# Substitutions in a minibinder against Treponema ribose 5-phosphate isomerase B

Target, ribose 5-phosphate isomerase B from Treponema: MKIGFGSDHSGVALKHILMEHVRNKGYECVDYGAADSKVPANYAEFGLKVAEAIKSQEVEKGVMVCGSGVGISLAANKVPGVRAAACSEPCTAKLAVEHSDINAVAMGVCIVGPEEAKMIVDAFLDARFEGGVYTERVDTLSAIERKYGK

Starting minibinder: GEIDEARDLFEKIKDDEKFKEDGEYGLELIEDYESQENEYIKEEYYQAVYSFYEYAKRIYERLNS

The two are predicted to dock like this:
Amino acid sequence: MKIGFGSDHSGVALKHILMEHVRNKGYECVDYGAADSKVPANYAEFGLKVAEAIKSQEVEKGVMVCGSGVGISLAANKVPGVRAAACSEPCTAKLAVEHSDINAVAMGVCIVGPEEAKMIVDAFLDARFEGGVYTERVDTLSAIERKYGK
Amino acid sequence: GEIDEARDLFEKIKDDEKFKEDGEYGLELIEDYESQENEYIKEEYYQAVYSFYEYAKRIYERLNS
Repeated sequence: MKIGFGSDHSGVALKHILMEHVRNKGYECVDYGAADSKVPANYAEFGLKVAEAIKSQEVEKGVMVCGSGVGISLAANKVPGVRAAACSEPCTAKLAVEHSDINAVAMGVCIVGPEEAKMIVDAFLDARFEGGVYTERVDTLSAIERKYGK
Repeated sequence: GEIDEARDLFEKIKDDEKFKEDGEYGLELIEDYESQENEYIKEEYYQAVYSFYEYAKRIYERLNS
């Protein structure tokens, strides 16, 4: 299973910590940037790169970092088939997978440190979509996408 | 100032085997802050340092209790 990683400049350090953690869990990691914490980088560009990698099936899931996690998740959510959630603790990540079948998680360097971030990512990667009644709800999200997307 | 206080704390935390990664991360944030010339990006790093510094103070207090 390949996991895609993206961040703006502020998230570079935390992104690398998370890549090492996820790699140690036995996953392949693909880094879509940003590469240098000292070079200004627009979160939207890297949210898009991770989301496009998910859509093209280059990676199965995405992990994204910016100041709050909100902006990069908003960008990723513009890509059809991507369901990204900004999470500040593991319970939200677990439930987002179980109930909403998210394929990307985002978090913020202004909100979480490395240990919480690892717990969030573990919850995201370990959880499984529950199906059942939640399938219809996820299908509704897809229908909304089709109604307003191209 | 506050950055100097944060640096001192992260250096101490870095020396603790359990919290070494946290200390190193905090020092990386400070380097990003100090090396940044763009005022808006510098402010973002200041906020990241400050937020993590407040978290780290709680960790350090537990070590000393």

All structures and effects described here are a structural model's predictions, unverified by experiment.

## Trial 1: Tyr55→Ile

Per the model, Tyr55→Ile in the binder's helix 3 probably enhanced recognition of the target. The starting design had no reliable placement, whereas this one settled with Ile55 against target Val112, a natural pairing of branched hydrophobic side chains. It became the reference, the best design so far and the basis for further substitutions.

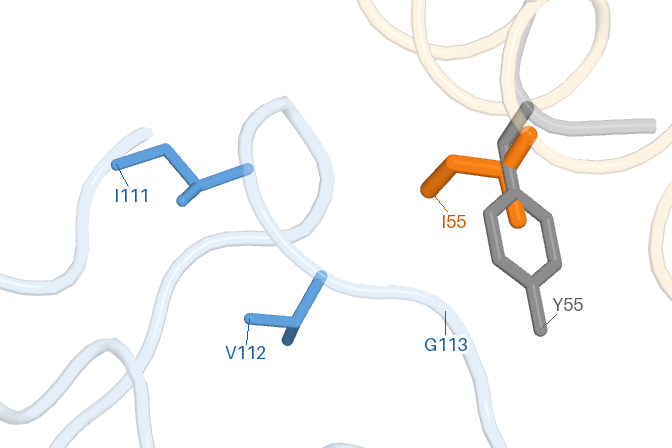
Tyr55→Ile near target Ile111, Val112 and Gly113, with the old side chain gray, the new one orange and target residues blue. Dashes in these pictures mark polar contacts in a single prediction; the text goes by what most predictions agree on, which may be fewer bonds.

## Trial 2: Glu21→Met, Glu28→Lys, Ser35→Thr, Ser51→Tyr

The form carrying Glu21→Met, Glu28→Lys, Ser35→Thr and Ser51→Tyr was predicted to grip the target far less tightly, and was dropped. It could not be placed with confidence. In the reference, Glu21 on helix 2 formed a salt bridge with target Lys118, and Ser51 on helix 3 hydrogen-bonded to the backbone of target Cys110. Methionine lacks the charge and tyrosine may be too bulky, but neither was tested alone.

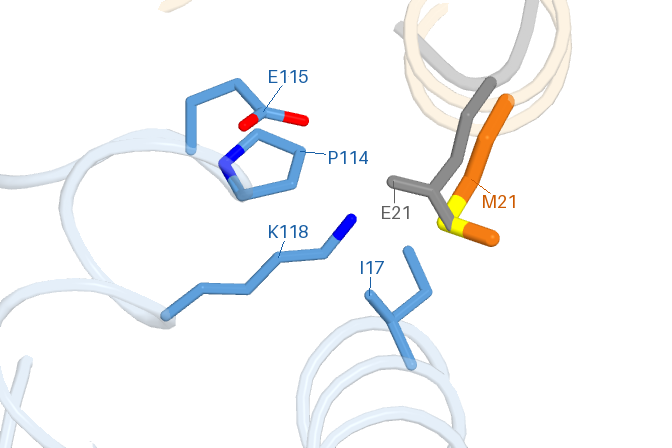
Glu21→Met near target Ile17, Glu115 and Lys118.

## Trial 3: Glu28→Gln, Ala48→Trp

In the Glu28→Gln, Ala48→Trp variant, the binder's computed hold was much weaker, so the reference stayed. No dependable pose emerged. Glu28 had rested on target Ala13, and Ala48, in helix 3, on target Val109, where tryptophan plausibly could not fit.

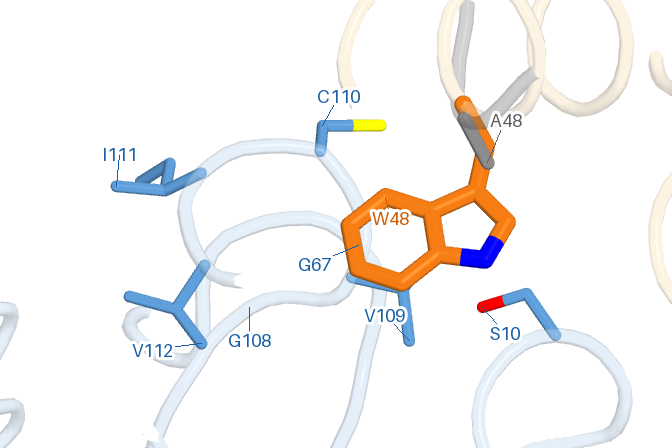
Ala48→Trp, laid onto the earlier design's pose, near target Ser10, Val109 and Cys110.

## Trial 4: Glu21→Gln, Ser51→Pro

The Glu21→Gln, Ser51→Pro variant, modelled with the target, seemed a far weaker binder and was discarded. Its placement was also uncertain. Glutamine removed the charge facing target Lys118, and proline may have distorted helix 3 where it met target Cys110.

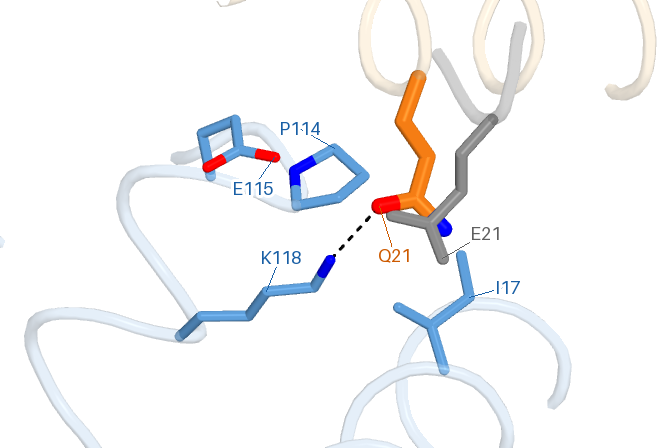
Glu21→Gln near target Ile17, Glu115 and Lys118.

## Trial 5: Asp15→Glu, Phe19→Tyr, Glu43→Gln

Against the reference, Asp15→Glu, Phe19→Tyr and Glu43→Gln were predicted to improve binding, and were kept. Of these, only Tyr19, in a loop, reached the target, grazing Glu115. The benefit may have been indirect: the binder's Arg62 gained a salt bridge to that glutamate, while its Glu21 and Asp22 no longer crowded it with like charge.

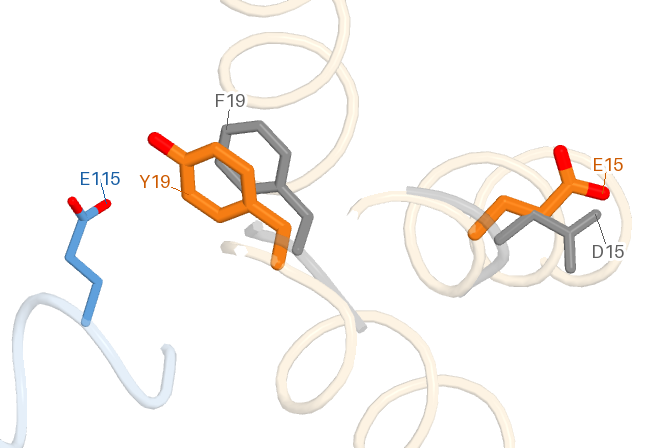
Phe19→Tyr and Asp15→Glu, with target Glu115.

## Trial 6: Gln47→Phe, Ala48→Ile

According to the model, Gln47→Phe with Ala48→Ile probably strengthened recognition, giving a new reference. Phe47 took over glutamine's contact with target Cys110, and Ile48 pressed against target Val109, which alanine now only brushed. More hydrophobic surface on helix 3 appeared to suit this nonpolar loop.

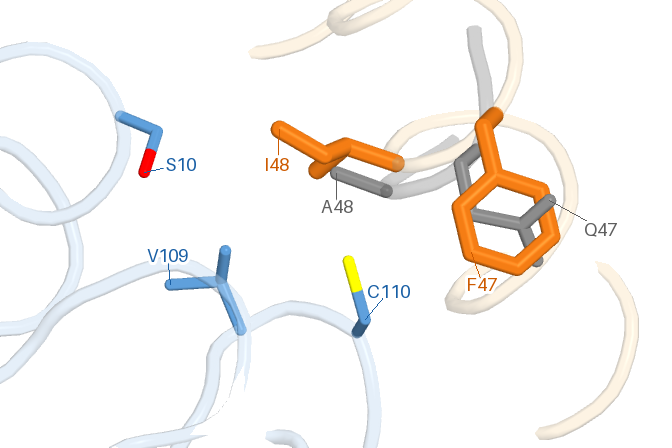
Ala48→Ile and Gln47→Phe near target Ser10, Val109 and Cys110.

## Trial 7: Tyr25→Phe, Phe47→Thr

The Tyr25→Phe, Phe47→Thr form was computed to grip much less tightly and was set aside. On helix 2, Phe25 kept tyrosine's contacts with target Ala13, Leu14, Ile17 and Pro114, but the short Thr47 lost target Cys110. Position 47 was thus the likelier cause, although salt bridges to target Lys38 and Glu115 also disappeared.

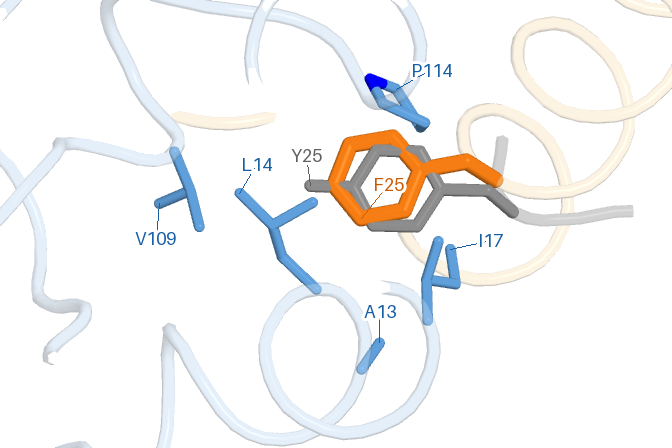
Tyr25→Phe near target Ala13, Leu14, Ile17 and Pro114.

## Trial 8: Asp32→Ala, Ser35→Arg, Glu44→Ile

With Asp32→Ala, Ser35→Arg and Glu44→Ile, the predicted hold was far weaker, and none was kept. Alanine gave up aspartate's hydrogen bond to target Ser37 and salt bridge to target Lys38, while Arg35, also on helix 2, brought positive charge near that lysine. On helix 3, Ile44 could not reproduce glutamate's hydrogen bond to target His9.

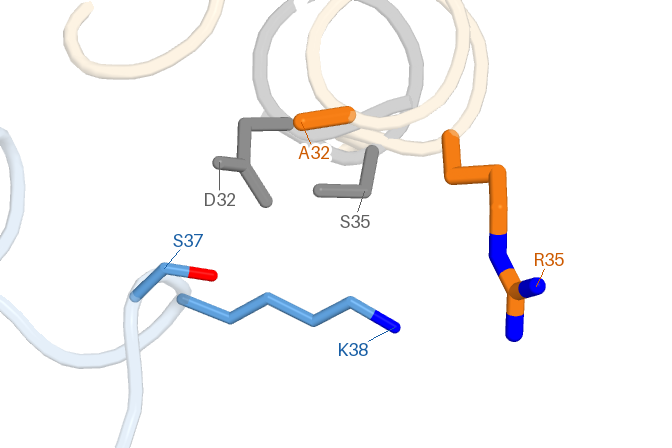
Asp32→Ala and Ser35→Arg near target Ser37 and Lys38.

## Trial 9: Glu21→Gly, Glu44→Asp, Tyr45→Phe

Modelled in the complex, the Glu21→Gly, Glu44→Asp, Tyr45→Phe variant appeared to bind much more weakly, leaving the reference in place. Gly21 lost target Ile17 and Lys118, though Asp44 still hydrogen-bonded to target His9. Its neighbor Phe45 stayed in contact but, lacking a hydroxyl, lost tyrosine's hydrogen bonds to the backbone of target His9 and Ser37.

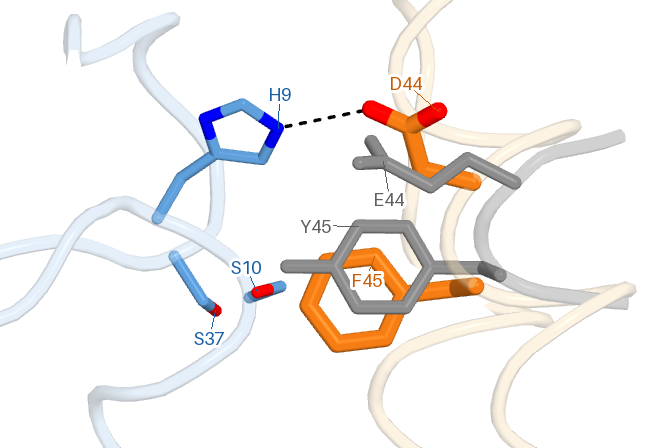
Tyr45→Phe and Glu44→Asp near target His9, Ser10 and Ser37.

## Trial 10: Glu44→Asn, Arg62→Pro

Relative to the reference, Glu44→Asn with Arg62→Pro was predicted to make a far poorer binder, and was dropped. The model found no convincing pose. Both positions had made polar contacts, Glu44 with target His9 and Arg62 with target Glu115, and proline may also have disturbed the end of helix 3.

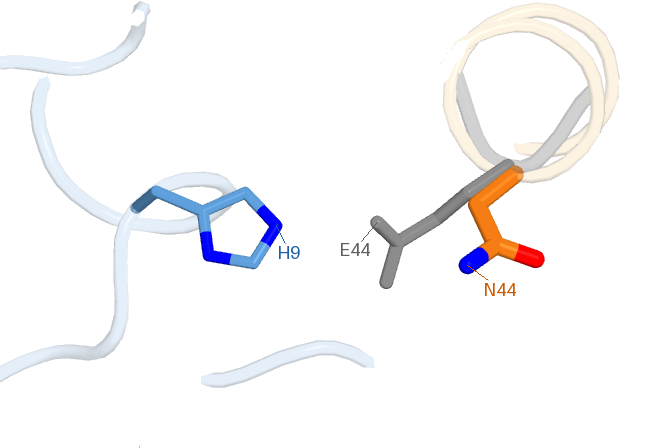
Glu44→Asn near target His9.

## Trial 11: Glu21→Gln, Phe47→His

In the model, Glu21→Gln with Phe47→His probably impaired recognition, so neither was retained. Gln21 reduced the salt bridge with target Lys118 to a hydrogen bond, and the more polar His47 only skimmed target Cys110. The binder's Asp32 also lost target Ser37 and Lys38.

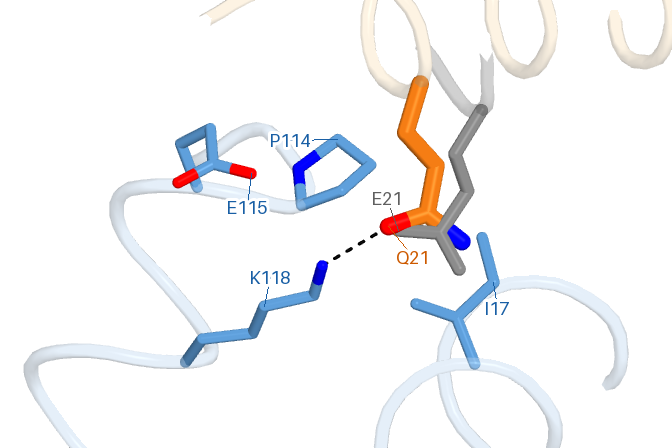
Glu21→Gln near target Ile17, Pro114 and Lys118.

## Trial 12: Asp32→Ile, Lys57→Gln

The Asp32→Ile, Lys57→Gln form was predicted to grip more tightly and became the reference. Ile32 traded aspartate's hydrogen bond and salt bridge for packing against target Ser37, while position 57 made no lasting contact either way. Exposed polar contacts compete with water, so giving them up may have cost little.

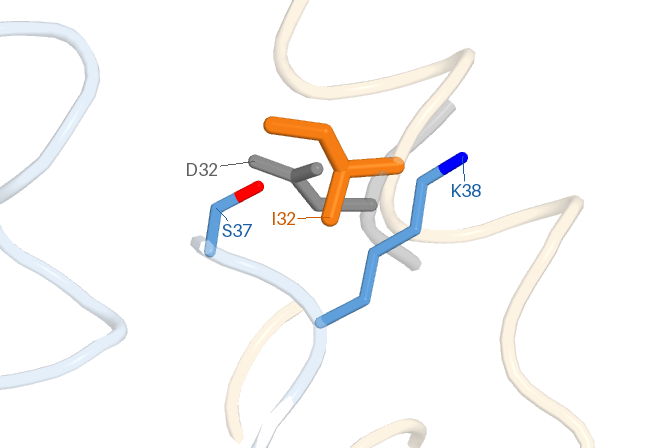
Asp32→Ile near target Ser37 and Lys38.

## Trial 13: Tyr45→Leu

In the Tyr45→Leu variant, the modelled hold was much weaker, and tyrosine stayed. Leucine made no persistent contact where tyrosine had hydrogen-bonded to the backbone of target His9 and Ser37. This lone substitution, alongside the earlier Phe45 variant, suggested that the hydroxyl mattered.

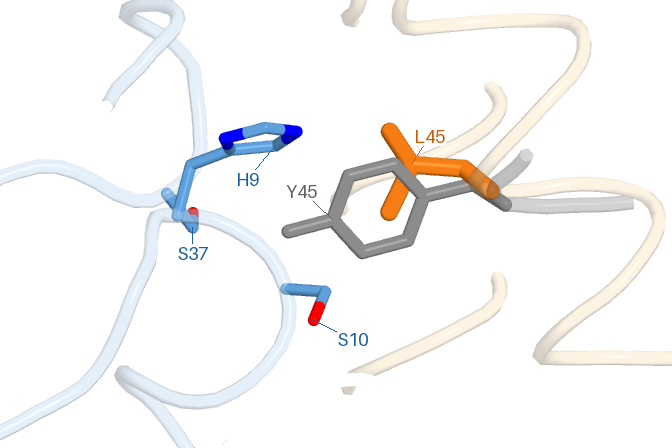
Tyr45→Leu near target His9, Ser10 and Ser37.

## Trial 14: Ile48→Leu, Ser51→Gln, Ile55→Glu

The Ile48→Leu, Ser51→Gln, Ile55→Glu variant seemed a far weaker binder in the modelled complex and was discarded. Leu48 kept target Val109 but lost Ser10, and Gln51 replaced packing on target Cys110 with a hydrogen bond to its backbone. Glu55, perhaps the costliest, abandoned target Val112 and placed negative charge near target Glu115.

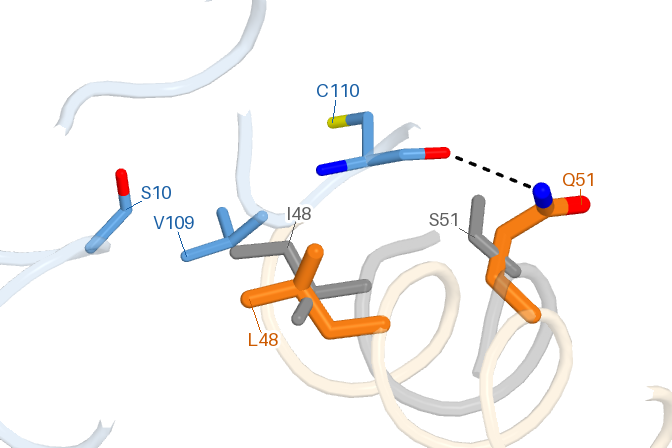
Ile48→Leu and Ser51→Gln near target Ser10, Val109 and Cys110.

## Trial 15: Glu44→Asn

Compared with the reference, Glu44→Asn was predicted to leave a much poorer binder, so glutamate stayed. Asn44 still hydrogen-bonded to target His9, so that contact did not explain the drop. The binder's Tyr45 lost its bond to the backbone of target Ser37, hinting that glutamate's length or charge helped seat this stretch.

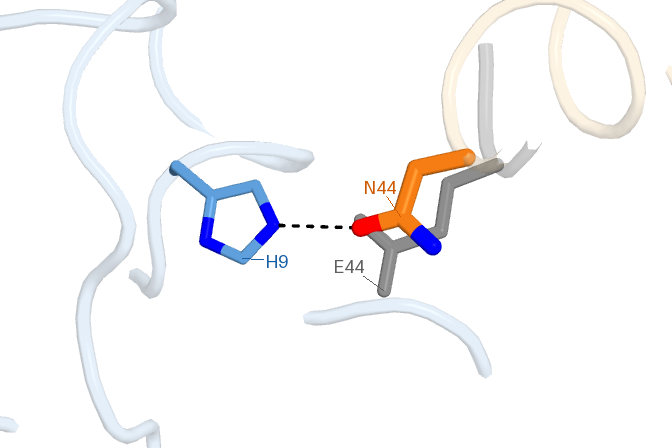
Glu44→Asn beside target His9.

## Trial 16: Ile41→Leu, Tyr50→Met, Phe52→Asn, Leu63→Ile

Per the model, Ile41→Leu, Tyr50→Met, Phe52→Asn and Leu63→Ile, all in helix 3, probably enhanced recognition, and were carried forward. Leu41 kept target Pro40 and added His9. Asn52 exchanged phenylalanine's packing on target Gly113 and Pro114 for a hydrogen bond to the backbone of target Val109. Positions 50 and 63 made no regular contact, and the binder's Arg62 lost its salt bridge, which was apparently dispensable.

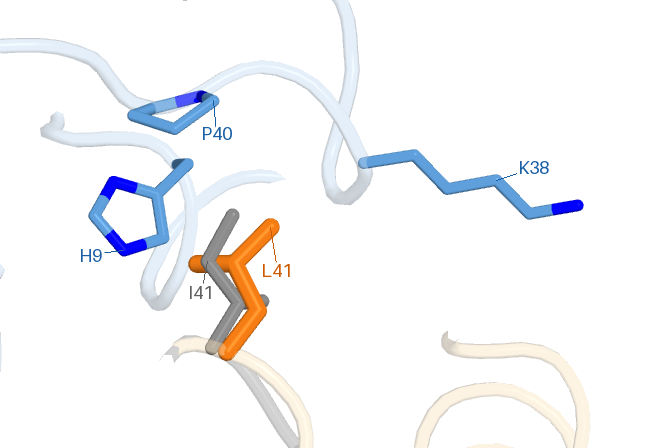
Ile41→Leu near target His9, Lys38 and Pro40.

## Trial 17: Tyr25→Ile, Tyr45→Asn

The Tyr25→Ile, Tyr45→Asn form had a far looser predicted grip and was dropped. Ile25 preserved tyrosine's nonpolar contacts, whereas Asn45 lost both packing and backbone hydrogen bonds around target His9 and Ser37. A short polar side chain presumably could not reach them.

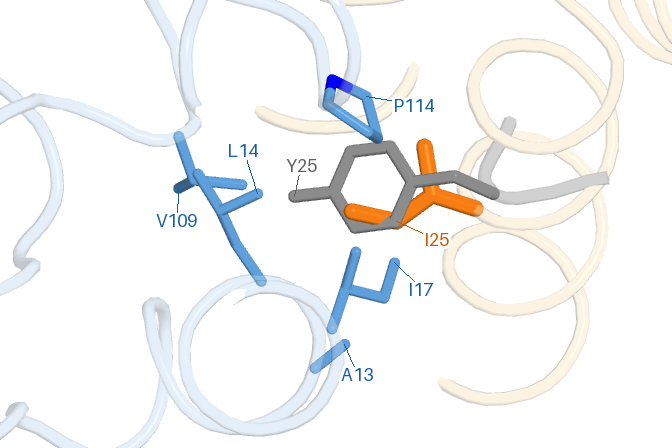
Tyr25→Ile near target Ala13, Leu14, Ile17 and Pro114.

## Trial 18: Glu21→Ile, Leu41→Tyr, Ser51→Ala, Ile55→Phe

With Glu21→Ile, Leu41→Tyr, Ser51→Ala and Ile55→Phe, the computed hold was about unchanged, and the reference stayed. Ile21 swapped the salt bridge to target Lys118 for packing on target Ile17. Tyr41 and Ala51 kept their predecessors' partners, while Phe55 added target Gly113 to Ile111 and Val112. Gains and losses may have cancelled.

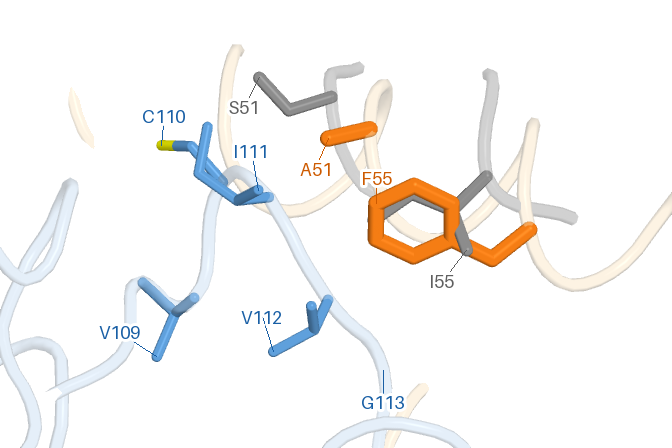
Ile55→Phe and Ser51→Ala near target Cys110, Ile111, Val112 and Gly113.

## Trial 19: Tyr25→Leu, Gln36→Leu, Glu37→Asp

Modelled with the target, the Tyr25→Leu, Gln36→Leu, Glu37→Asp variant seemed a stronger binder and became the reference. Leu25 lost target Leu14 but kept Ala13, Ile17 and Pro114. In the loop after helix 2, Leu36 lay against target Lys38, which glutamine had only grazed, while Asp37 made no stable contact. The smaller Leu25 may have let helix 2 settle closer, since the binder's Glu21 and Asp22 gained target Pro114 and Gly113, respectively.

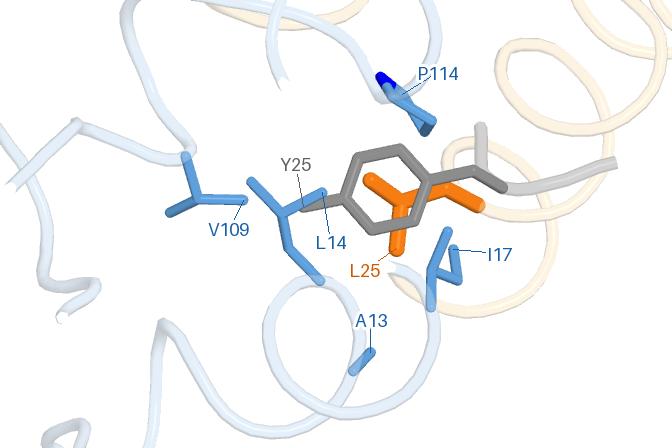
Tyr25→Leu near target Ala13, Ile17 and Pro114.

## The final design

The trial 19 design was the best overall, with a confidently modelled interface and far better predicted binding than the start.

Final minibinder: GEIDEARDLFEKIKEDEKYKEDGELGLELIEIYESLDNEYLKQEYYFIVMSNYEIAQRIYERINS

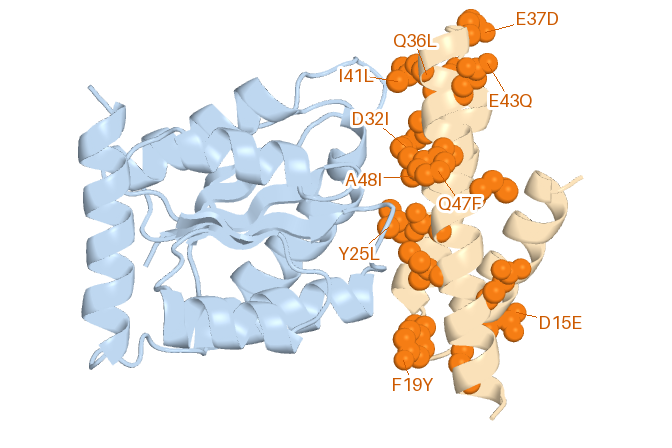
The final complex, with the target pale blue, the binder pale orange and side chains that differ from the start as orange spheres.

## What the predictions favor

On the binder's helix 3, the predictions favor hydrophobic Phe47, Ile48 and Ile55 against the target's Val109–Val112 loop, a small residue at 51, and Asn52 bonding to that loop's backbone. They most clearly favor keeping Glu44 and Tyr45 at target His9 and Ser37, since replacing either alone sharply weakened predicted binding.

Around helix 2, they favor binder Leu25 on the target's Ala13, Ile17 and Pro114 patch, and Ile32, Leu36 and nearby Leu41 along its Ser37–Pro40 loop. Binder Glu21 suits target Lys118, though one variant did as well without it.

They argue against proline in helix 3, tryptophan at binder position 48, bulk at 51, polar residues at 47, an acid at 55 and added positive charge near target Lys38. Most of these preferences came from combined substitutions, so they remain inferences.